The target was flavin reductase from Micromonosporaceae.

Target sequence: MTGLDDVLHVPVRPVWSCSGCGPQVDWPCGYARAELTANLDPISRSMYAAERMVEAIADLPDEATPGDLFTRFLAWTRRAAR

Starting antibody Fv, numbered sequentially along each chain: VH: QVQLQESGPGLVKPSETLSLTCTVSGFSVRYKLWHWVRQAPGKGLEWLGVIFSEYLIAYNTPFTSRLTISVDTSKNQFSLKLSSVTAADTAVYYCARGYQGAFDHWGQGTLVTVSS VL: EIVLTQSPDFQSVTPKEKVTITCRASQSVGNSLHWYQQKPDQSPKLLIKHASTLESGIPSRFSGSGSGTDFTLTINSLEAEDAATYYCQQSFSMPATFGQGTKLEIK

Computed backbone of the complex, before any changes:
């Protein structure tokens, strides 16, 4: 249960790779998603992810579609507006 | 440079709907989380809810059935509607910009009094 | 929901003295704890974010410390303009909640 504590899984800007998994793995990686899910309620997790998505929009190539960014950053959080 | 300003009627009759708008200048509403917070006279601060987009909105539990928060990107505004108001809803209402959990910009606040 | 309890509720203080205000959370909030100053008839102003990070434009006499459940706001050399009510706020869990406030007055 504590193995994730040895390595931080945070975004490396501007490419948005995972600091713990290496440059070929996009953040949020599986470990980052698991940690956010374990520590944040669904609504807080979605809001955290929305802020990261906005930051990533500024960094990532224009060819990334809004749907792709939603899938990558928000869809896994499982919370939608009412 | 980022400024928020609340607007709306200062007096609302019981059972009616309180309606407020926050006008944002110097920053696009698309790029942060936007909150409503209120403060009853002489009391502390109470968080009401947050909006990022029409697809990501959250309300404080006591308000789930009465509160609607919306955003209008074309006017750079977000709004609050609170239905079925009572005297307990008398408060100063603030809009605020959220970032990383903190509220880094606040409107001036507007007093709404619920009275016959 | 997470209840934040501040101490003291009220403190009358002398200029130039060190002032401490505490905030205790009913469960751990990590470092997701923020401090605000509210002067009479004004909106709150963010002072400290994430327990210890001073917001841009805030005088360095303000500092914050703590993590988990116990947090402290410190004013190292109180100035007359610091008379206000101070609130802590957590953002670890929905709903966001505030402490009840600590009012500082100048002797």
């Amino acid at each position: 249960m504590t193995g994730l504590d040895d390595v931080l899984h945070v975004p490396v800007r501007p490419v948005w790779s995972c600091s713990g998994c290496g440059p070929q793995v996009d953040w949020p990686c599986g470990y980052a998603r698991a940690e956010l899910t374990a520590n944040l309620d669904p609504i807080s997790r979605s809001m955290y992810a929305a802020e990261r998505m906005v930051e990533a929009i500024a960094d990532l190539p224009d060819e990334a579609t809004p749907g792709d960014l939603f899938t990558r950053f928000l869809a896994w959080t499982r919370r939608a507006a009412r | 440079q980022v400024q928020l300003q609340e607007s709306g009627p200062g007096l609302v009759k019981p059972s009616e709907t309180l309606s407020l708008t926050c006008t944002v200048s110097g920053f696009s509403v698309r790029y942060k989380l936007w909150h409503w917070v209120r403060q009853a006279p002489g009391k502390g601060l109470e968080w009401l809810g947050v909006i990022f987009s029409e697809y990501l909105i959250a309300y404080n539990t006591p308000f789930t059935s009465r509160l609607t928060i919306s955003v209008d990107t074309s006017k750079n505004q977000f709004s609050l509607k609170l239905s079925s108001v009572t005297a307990a809803d008398t408060a100063v209402y603030y809009c605020a910009r959220g970032y990383q959990g903190a509220f880094d910009h606040w409107g001036q606040g507007t007093l709404v009094t619920v009275s016959s | 929901e997470i209840v934040l309890t501040q101490s003291p509720d009220f403190q009358s203080v002398t200029p130039k003295e060190k002032v401490t205000i505490t905030c205790r959370a009913s469960q751990s909030v990590g470092n997701s704890l923020h401090w605000y100053q509210q002067k009479p008839d004004q909106s709150p102003k963010l002072l400290i974010k994430h327990a210890s990070t001073l917001e841009s434009g805030i005088p360095s006499r303000f500092s914050g410390s703590g993590s988990g459940t116990d947090f402290t706001l410190t004013i190292n050399s109180l100035e007359a303009e610091d008379a206000a009510t101070y609130y802590c706020q957590q953002s670890f869990s929905m709903p966001a909640t505030f402490g009840q406030g600590t009012k500082l007055e100048i002797k």

All structures and effects on binding described here were predicted by computer, and none was measured.

## Heavy-chain Y99K

The first mutant put lysine in place of heavy-chain Y99, a CDR-H3 residue that hydrogen-bonded to target E55. With Y99K, predicted binding went down sharply, and the starting design remained the parent.

The mutant could not be placed reliably on the target, so there were no new contacts to interpret. Lysine might seem a natural partner for glutamate, but target R52 also lay nearby, and a positive charge may have been hard to accommodate there.

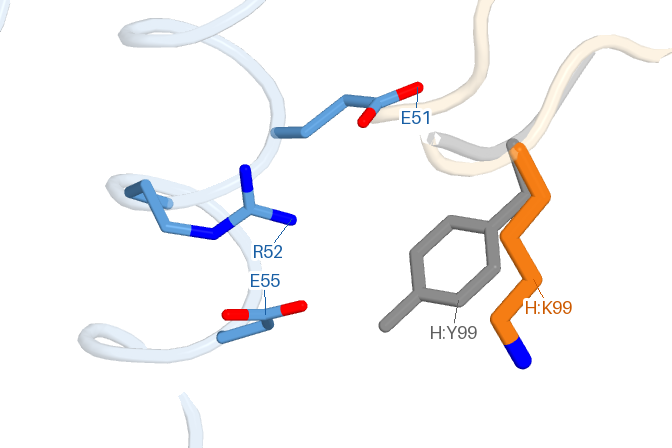
Heavy-chain Y99K laid onto the parent's pose, with the old side chain in gray, the new one in orange, and target E51, R52 and E55 in blue. These views use one predicted model apiece and draw its polar contacts as dashes; the discussion ignores those that don't recur across predictions.

## Heavy-chain F52Y

Heavy-chain F52, in CDR-H2, rested against target A50, M53 and V54, and the swap to tyrosine added a hydroxyl to its ring. Against the target, F52Y made for a far worse predicted binder, and it was dropped.

No dependable model of the complex emerged. The ring's partners were all nonpolar, so the hydroxyl probably lacked either room or a hydrogen-bond partner.

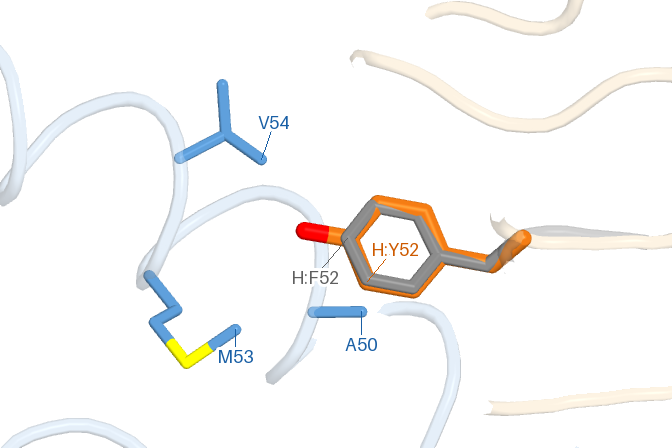
Heavy-chain F52Y overlaid on the parent's pose, beside target A50, M53 and V54.

## Heavy-chain S53G

Heavy-chain S53, a CDR-H2 residue with no consistent target contact, was swapped for glycine. For the S53G mutant, predicted binding improved greatly, and it became the parent.

Glycine made no lasting contact either, so direct interactions did not explain the gain. Because glycine allows backbone angles that other residues disfavor, it may have let the loop seat its neighboring side chains more comfortably.

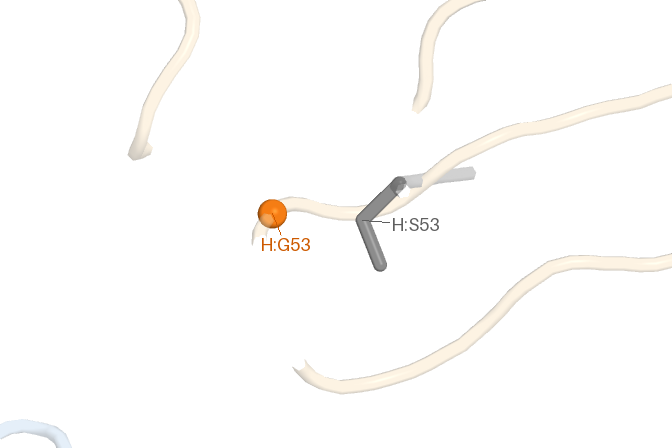
Heavy-chain S53G, with no target residue near enough to be drawn.

## Heavy-chain F52L

In the new parent, heavy-chain F52 touched target L74 as well as A50, M53 and V54. This mutant replaced it with leucine. With F52L, computed binding fell steeply, and phenylalanine stayed.

The mutant's position on the target was uncertain. Since leucine is also nonpolar, the loss suggested that this patch needed the reach and flat shape of the ring as well as its hydrophobicity.

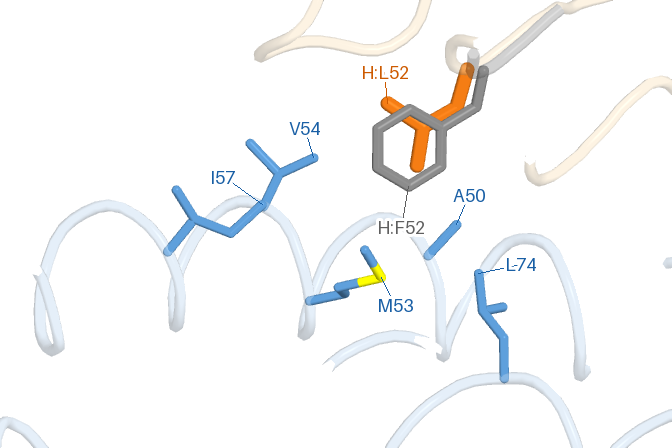
Heavy-chain F52L with target A50, M53, V54, I57 and L74.

## Heavy-chain Y55V

Valine replaced heavy-chain Y55, a CDR-H2 residue that lay against target M53 and F70. Y55V made for a much weaker binder in the prediction and was set aside.

The modelling gave no trustworthy arrangement of the complex. A short, branched valine probably could not reach the surface that the ring had covered.

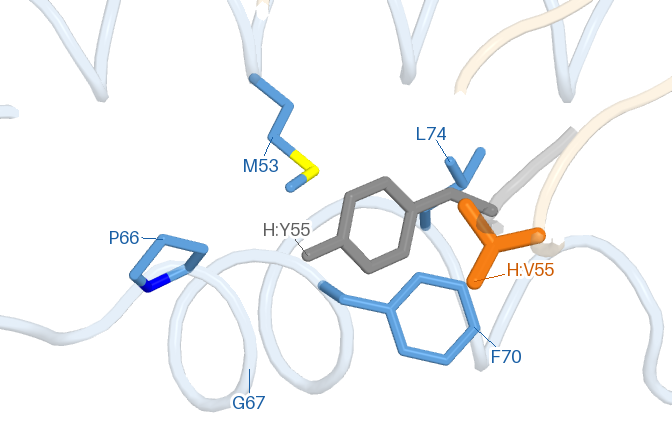
Heavy-chain Y55V superimposed on the parent's pose, near target M53, P66 and F70.

## Light-chain S93I

Light-chain S93, in CDR-L3, only grazed target D41 and S44 in the parent, and it was changed to isoleucine. For the S93I mutant, binding was predicted to improve, and the swap was carried forward with heavy-chain S53G.

The isoleucine made only glancing contact with target L40, D41 and S44. Elsewhere, light-chain F92 gained packing against target L40, and heavy-chain Y55 against target P66. The benefit may therefore have come from a small shift in how the whole antibody sat.

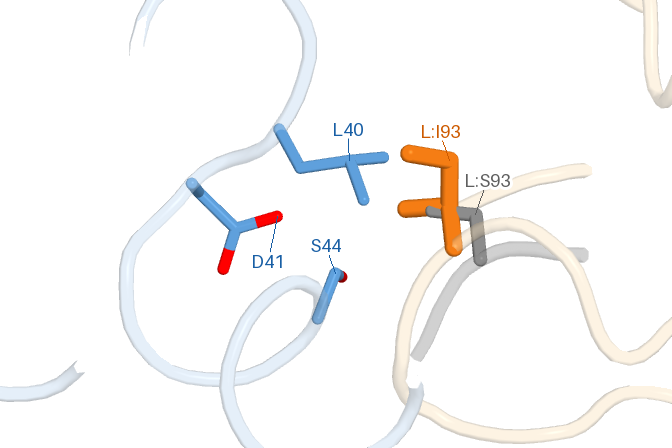
Light-chain S93I with target L40, D41 and S44.

## Heavy-chain Y99I

Heavy-chain Y99, which now leaned on target V54 and E55, was swapped for isoleucine. With Y99I, predicted binding stayed about level, and the parent was kept.

Isoleucine held no steady contact with the target, so the tyrosine's packing appeared dispensable. The earlier loss with lysine thus more likely reflected the added charge than the missing ring, although the two mutants had different parents.

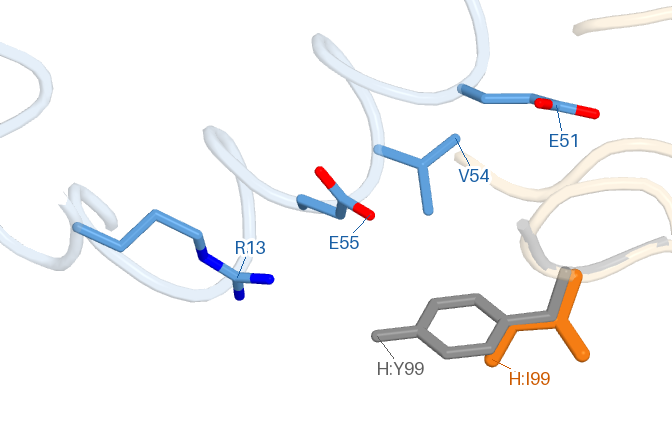
Heavy-chain Y99I with target R13, E51, V54 and E55.

## Heavy-chain A58L

Heavy-chain A58, in CDR-H2, just reached target I43, and this mutant lengthened it to leucine. Against the target, A58L made for a better predicted binder. It joined heavy-chain S53G and light-chain S93I in the parent.

Leucine settled against both I43 and M47 of the target. It probably filled space that alanine had left open, extending the nonpolar cover over this helix.

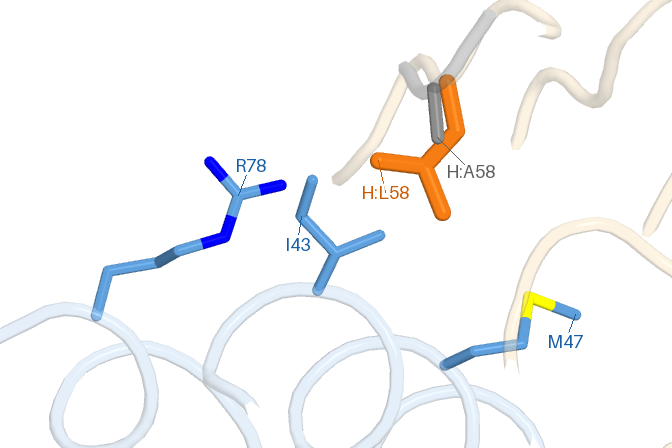
Heavy-chain A58L with target I43, M47 and R78.

## Heavy-chain Y55F

Heavy-chain Y55 now covered target M53, P66 and F70, and a swap to phenylalanine removed its hydroxyl. For the Y55F mutant, modelled binding persisted essentially unchanged, so the parent kept tyrosine.

Phenylalanine retained those partners and added a backbone hydrogen bond to target R78. The ring seemed to do the useful work, with little help from the hydroxyl.

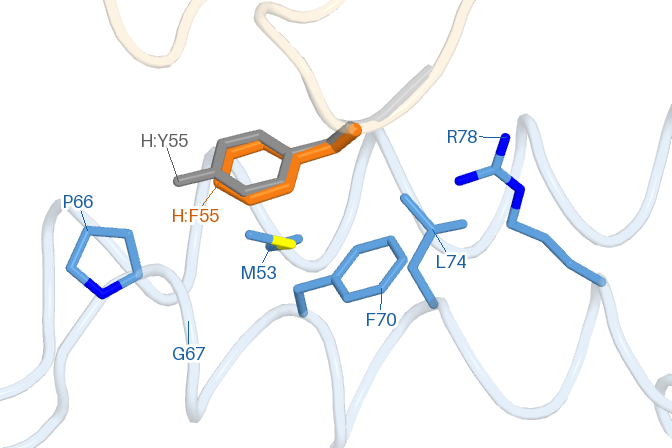
Heavy-chain Y55F near target M53, P66, F70 and R78.

## Light-chain M94I

Isoleucine replaced light-chain M94, a CDR-L3 residue that nestled against target I43, S44 and M47 and made a backbone hydrogen bond to S44. With M94I, predicted binding dropped a long way, and methionine was retained.

Isoleucine kept the hydrogen bond and the contacts with I43 and M47 but no longer packed against S44. Farther off, heavy-chain Y31 and Y55 both lost target P66, while heavy-chain K32 gained contact with target V54. Branching close to the backbone may have fitted less well than flexible methionine and tilted the antibody.

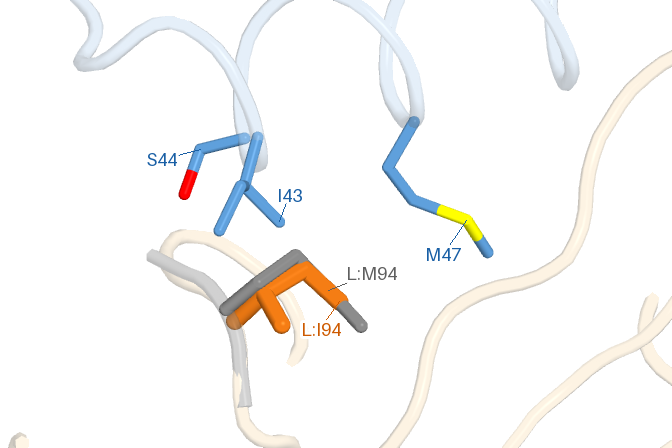
Light-chain M94I with target I43, S44 and M47.

## Heavy-chain K32F

Heavy-chain K32, in CDR-H1, brushed target V54 and was changed to phenylalanine. K32F made for a binder of much the same predicted strength, and it was not adopted.

The ring pressed against V54, and heavy-chain F52 picked up target I57. However, heavy-chain Y31 lost its packing with target P66, as did heavy-chain Y99 with target E55. The gains and losses plausibly cancelled.

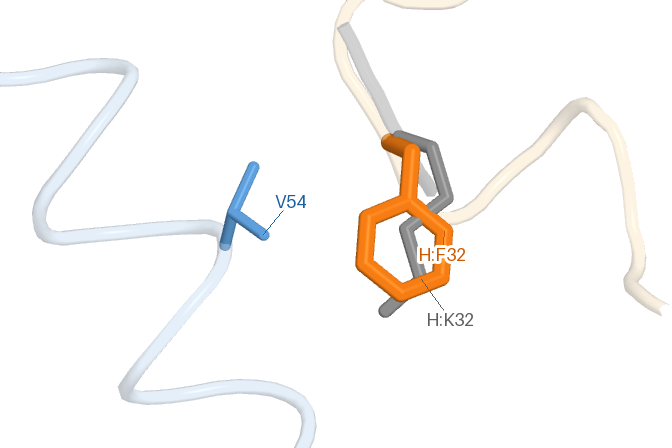
Heavy-chain K32F beside target V54.

## Heavy-chain Y55L

This mutant put leucine in place of heavy-chain Y55, whose ring spanned target M53, P66 and F70. For Y55L, computed binding deteriorated severely, and the parent stood.

Of those partners, leucine kept only F70, and heavy-chain L56 also lost target M47. A backbone hydrogen bond to target R78 appeared but evidently did not compensate. Taken with the valine and phenylalanine mutants, this pointed to a need for a broad aromatic face.

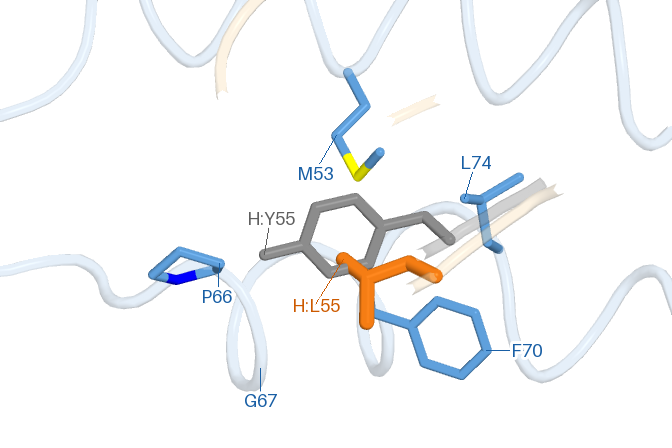
Heavy-chain Y55L near target M53, P66 and F70.

## Heavy-chain Q100E

Heavy-chain Q100, in CDR-H3, hydrogen-bonded to target E55 and made a backbone hydrogen bond to target E51. It was swapped for glutamate, which has nearly the same shape. With Q100E, predicted binding went down heavily, and glutamine stayed.

The backbone bond survived, but the bond to E55 gave way to two negative charges in close quarters. Heavy-chain Y99 also lost its hold on target V54 and E55. Repulsion, together with the loss of glutamine's hydrogen-bond donor, was the likely cause.

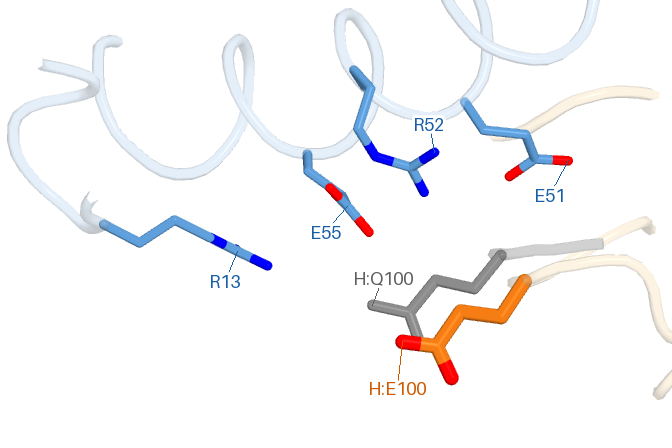
Heavy-chain Q100E with target R13, E51, R52 and E55.

## Heavy-chain F52W

Tryptophan replaced heavy-chain F52, which sat among target A50, M53, V54 and L74. Against the target, F52W made for a far poorer predicted binder and was discarded.

No reliable binding geometry was found, but the larger ring probably crowded the site. With tyrosine and leucine also disfavored, the pocket appeared closely matched to phenylalanine.

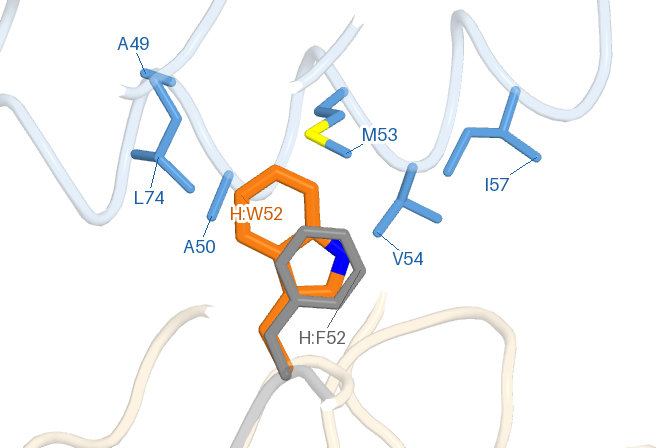
Heavy-chain F52W laid onto the parent's pose, among target A50, M53, V54 and L74.

## Heavy-chain K32E

A swap to glutamate reversed the charge of heavy-chain K32, which had only marginal contact with target V54. For the K32E mutant, expected binding held roughly steady, and the parent was unchanged.

Glutamate likewise only skimmed V54, and heavy-chain Q100 lost its backbone hydrogen bond to target E51 at no evident cost. Tolerance of lysine, phenylalanine and glutamate suggested that this side chain mattered little.

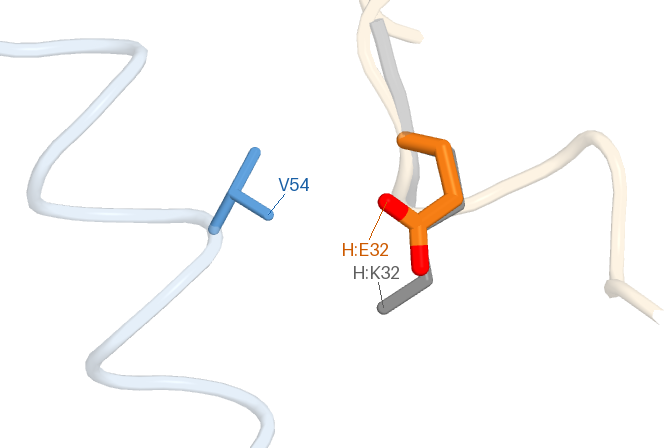
Heavy-chain K32E beside target V54.

## Light-chain F92L

Light-chain F92, in CDR-L3, lay against target M1 and L40 and was swapped for leucine. With F92L, predicted binding stayed about where it was, and the swap was not kept.

Leucine held on to L40 but lost M1, which suggested that contact with the target's N-terminus was worth little.

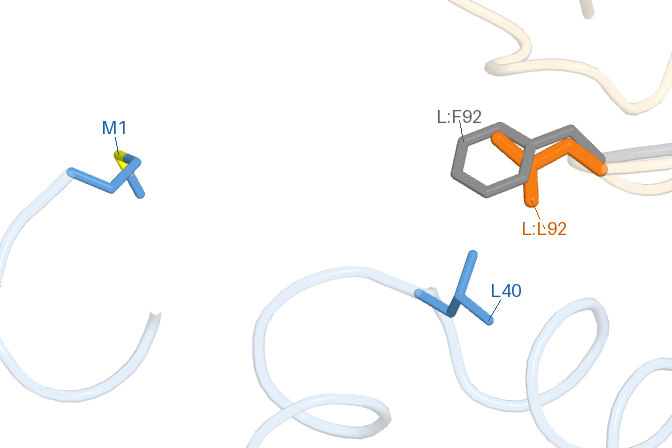
Light-chain F92L with target M1 and L40.

## Light-chain F92T

Small, polar threonine next replaced light-chain F92 at its contact with target M1 and L40. F92T made for an essentially unchanged binder in the prediction, leaving the parent in place.

Threonine touched target L40 and S44 only lightly. Even firm packing against L40 therefore seemed unnecessary at this position.

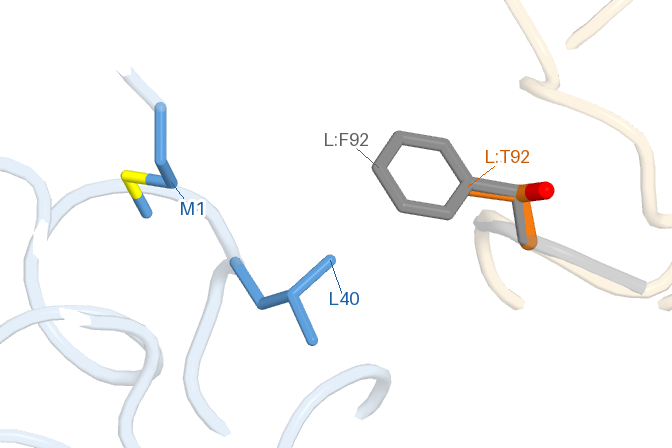
Light-chain F92T with target M1 and L40.

## Light-chain F92Y

This mutant added a hydroxyl to light-chain F92, the ring resting on target M1 and L40. For F92Y, binding was predicted to remain much the same, and phenylalanine was retained.

Tyrosine packed against L40 alone. The similar results with aromatic, aliphatic and polar residues implied a permissive position at the edge of the interface.

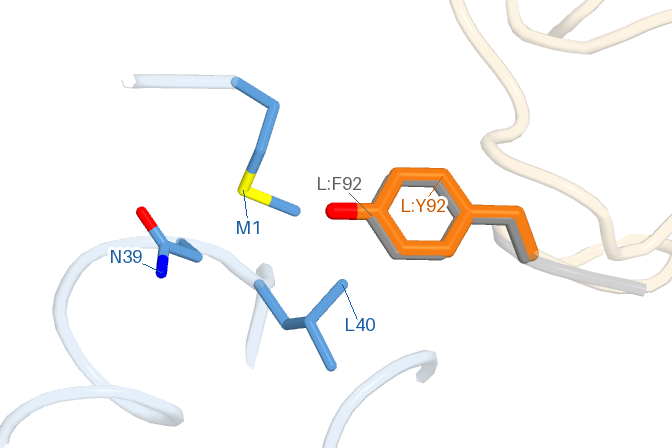
Light-chain F92Y with target M1, N39 and L40.

## The resulting design and the target's preferences

The best design carried heavy-chain S53G+A58L and light-chain S93I. It was predicted to bind far better than the starting antibody, and its interface was modelled with confidence.

Final sequence: VH: QVQLQESGPGLVKPSETLSLTCTVSGFSVRYKLWHWVRQAPGKGLEWLGVIFGEYLILYNTPFTSRLTISVDTSKNQFSLKLSSVTAADTAVYYCARGYQGAFDHWGQGTLVTVSS VL: EIVLTQSPDFQSVTPKEKVTITCRASQSVGNSLHWYQQKPDQSPKLLIKHASTLESGIPSRFSGSGSGTDFTLTINSLEAEDAATYYCQQSFIMPATFGQGTKLEIK

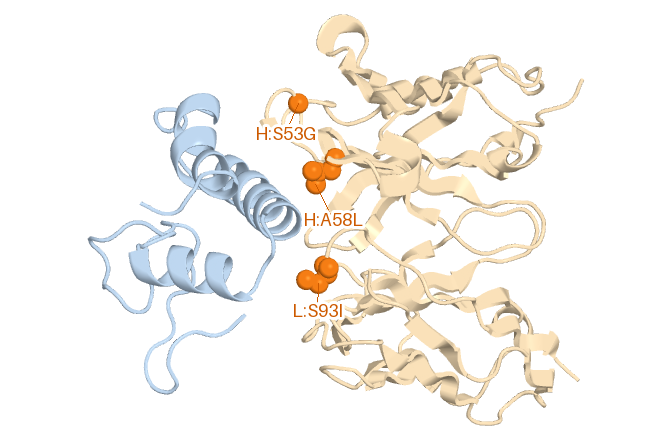
The whole final complex, with the target in pale blue, the binder in pale orange and the side chains that differ from the start as orange spheres.

The predictions favored close nonpolar packing along the target's helical face from I43 to V54. At one end, target I43 and M47 suited leucine at heavy-chain 58 and methionine at light-chain 94, with heavy-chain L33, V50 and L56 also surrounding M47. At the other, target A50, M53, V54 and L74 preferred phenylalanine at heavy-chain 52 to every alternative tried. The adjoining surface of target M53, P66 and F70 called for tyrosine or phenylalanine at heavy-chain 55. Acidic target E51 and E55 were met by hydrogen bonds from heavy-chain Q100 and G101, with a neutral donor favored at position 100.

Glycine at heavy-chain 53 and isoleucine at light-chain 93 improved predicted binding with little or no direct contact, so both appeared worth keeping. Heavy-chain 32 and light-chain 92 accepted varied side chains without benefit, and heavy-chain 99 tolerated isoleucine. The predictions argued against resizing or hydroxylating heavy-chain F52, removing the ring at heavy-chain 55, putting isoleucine at light-chain 94, and introducing lysine at heavy-chain 99 or a negative charge at heavy-chain 100.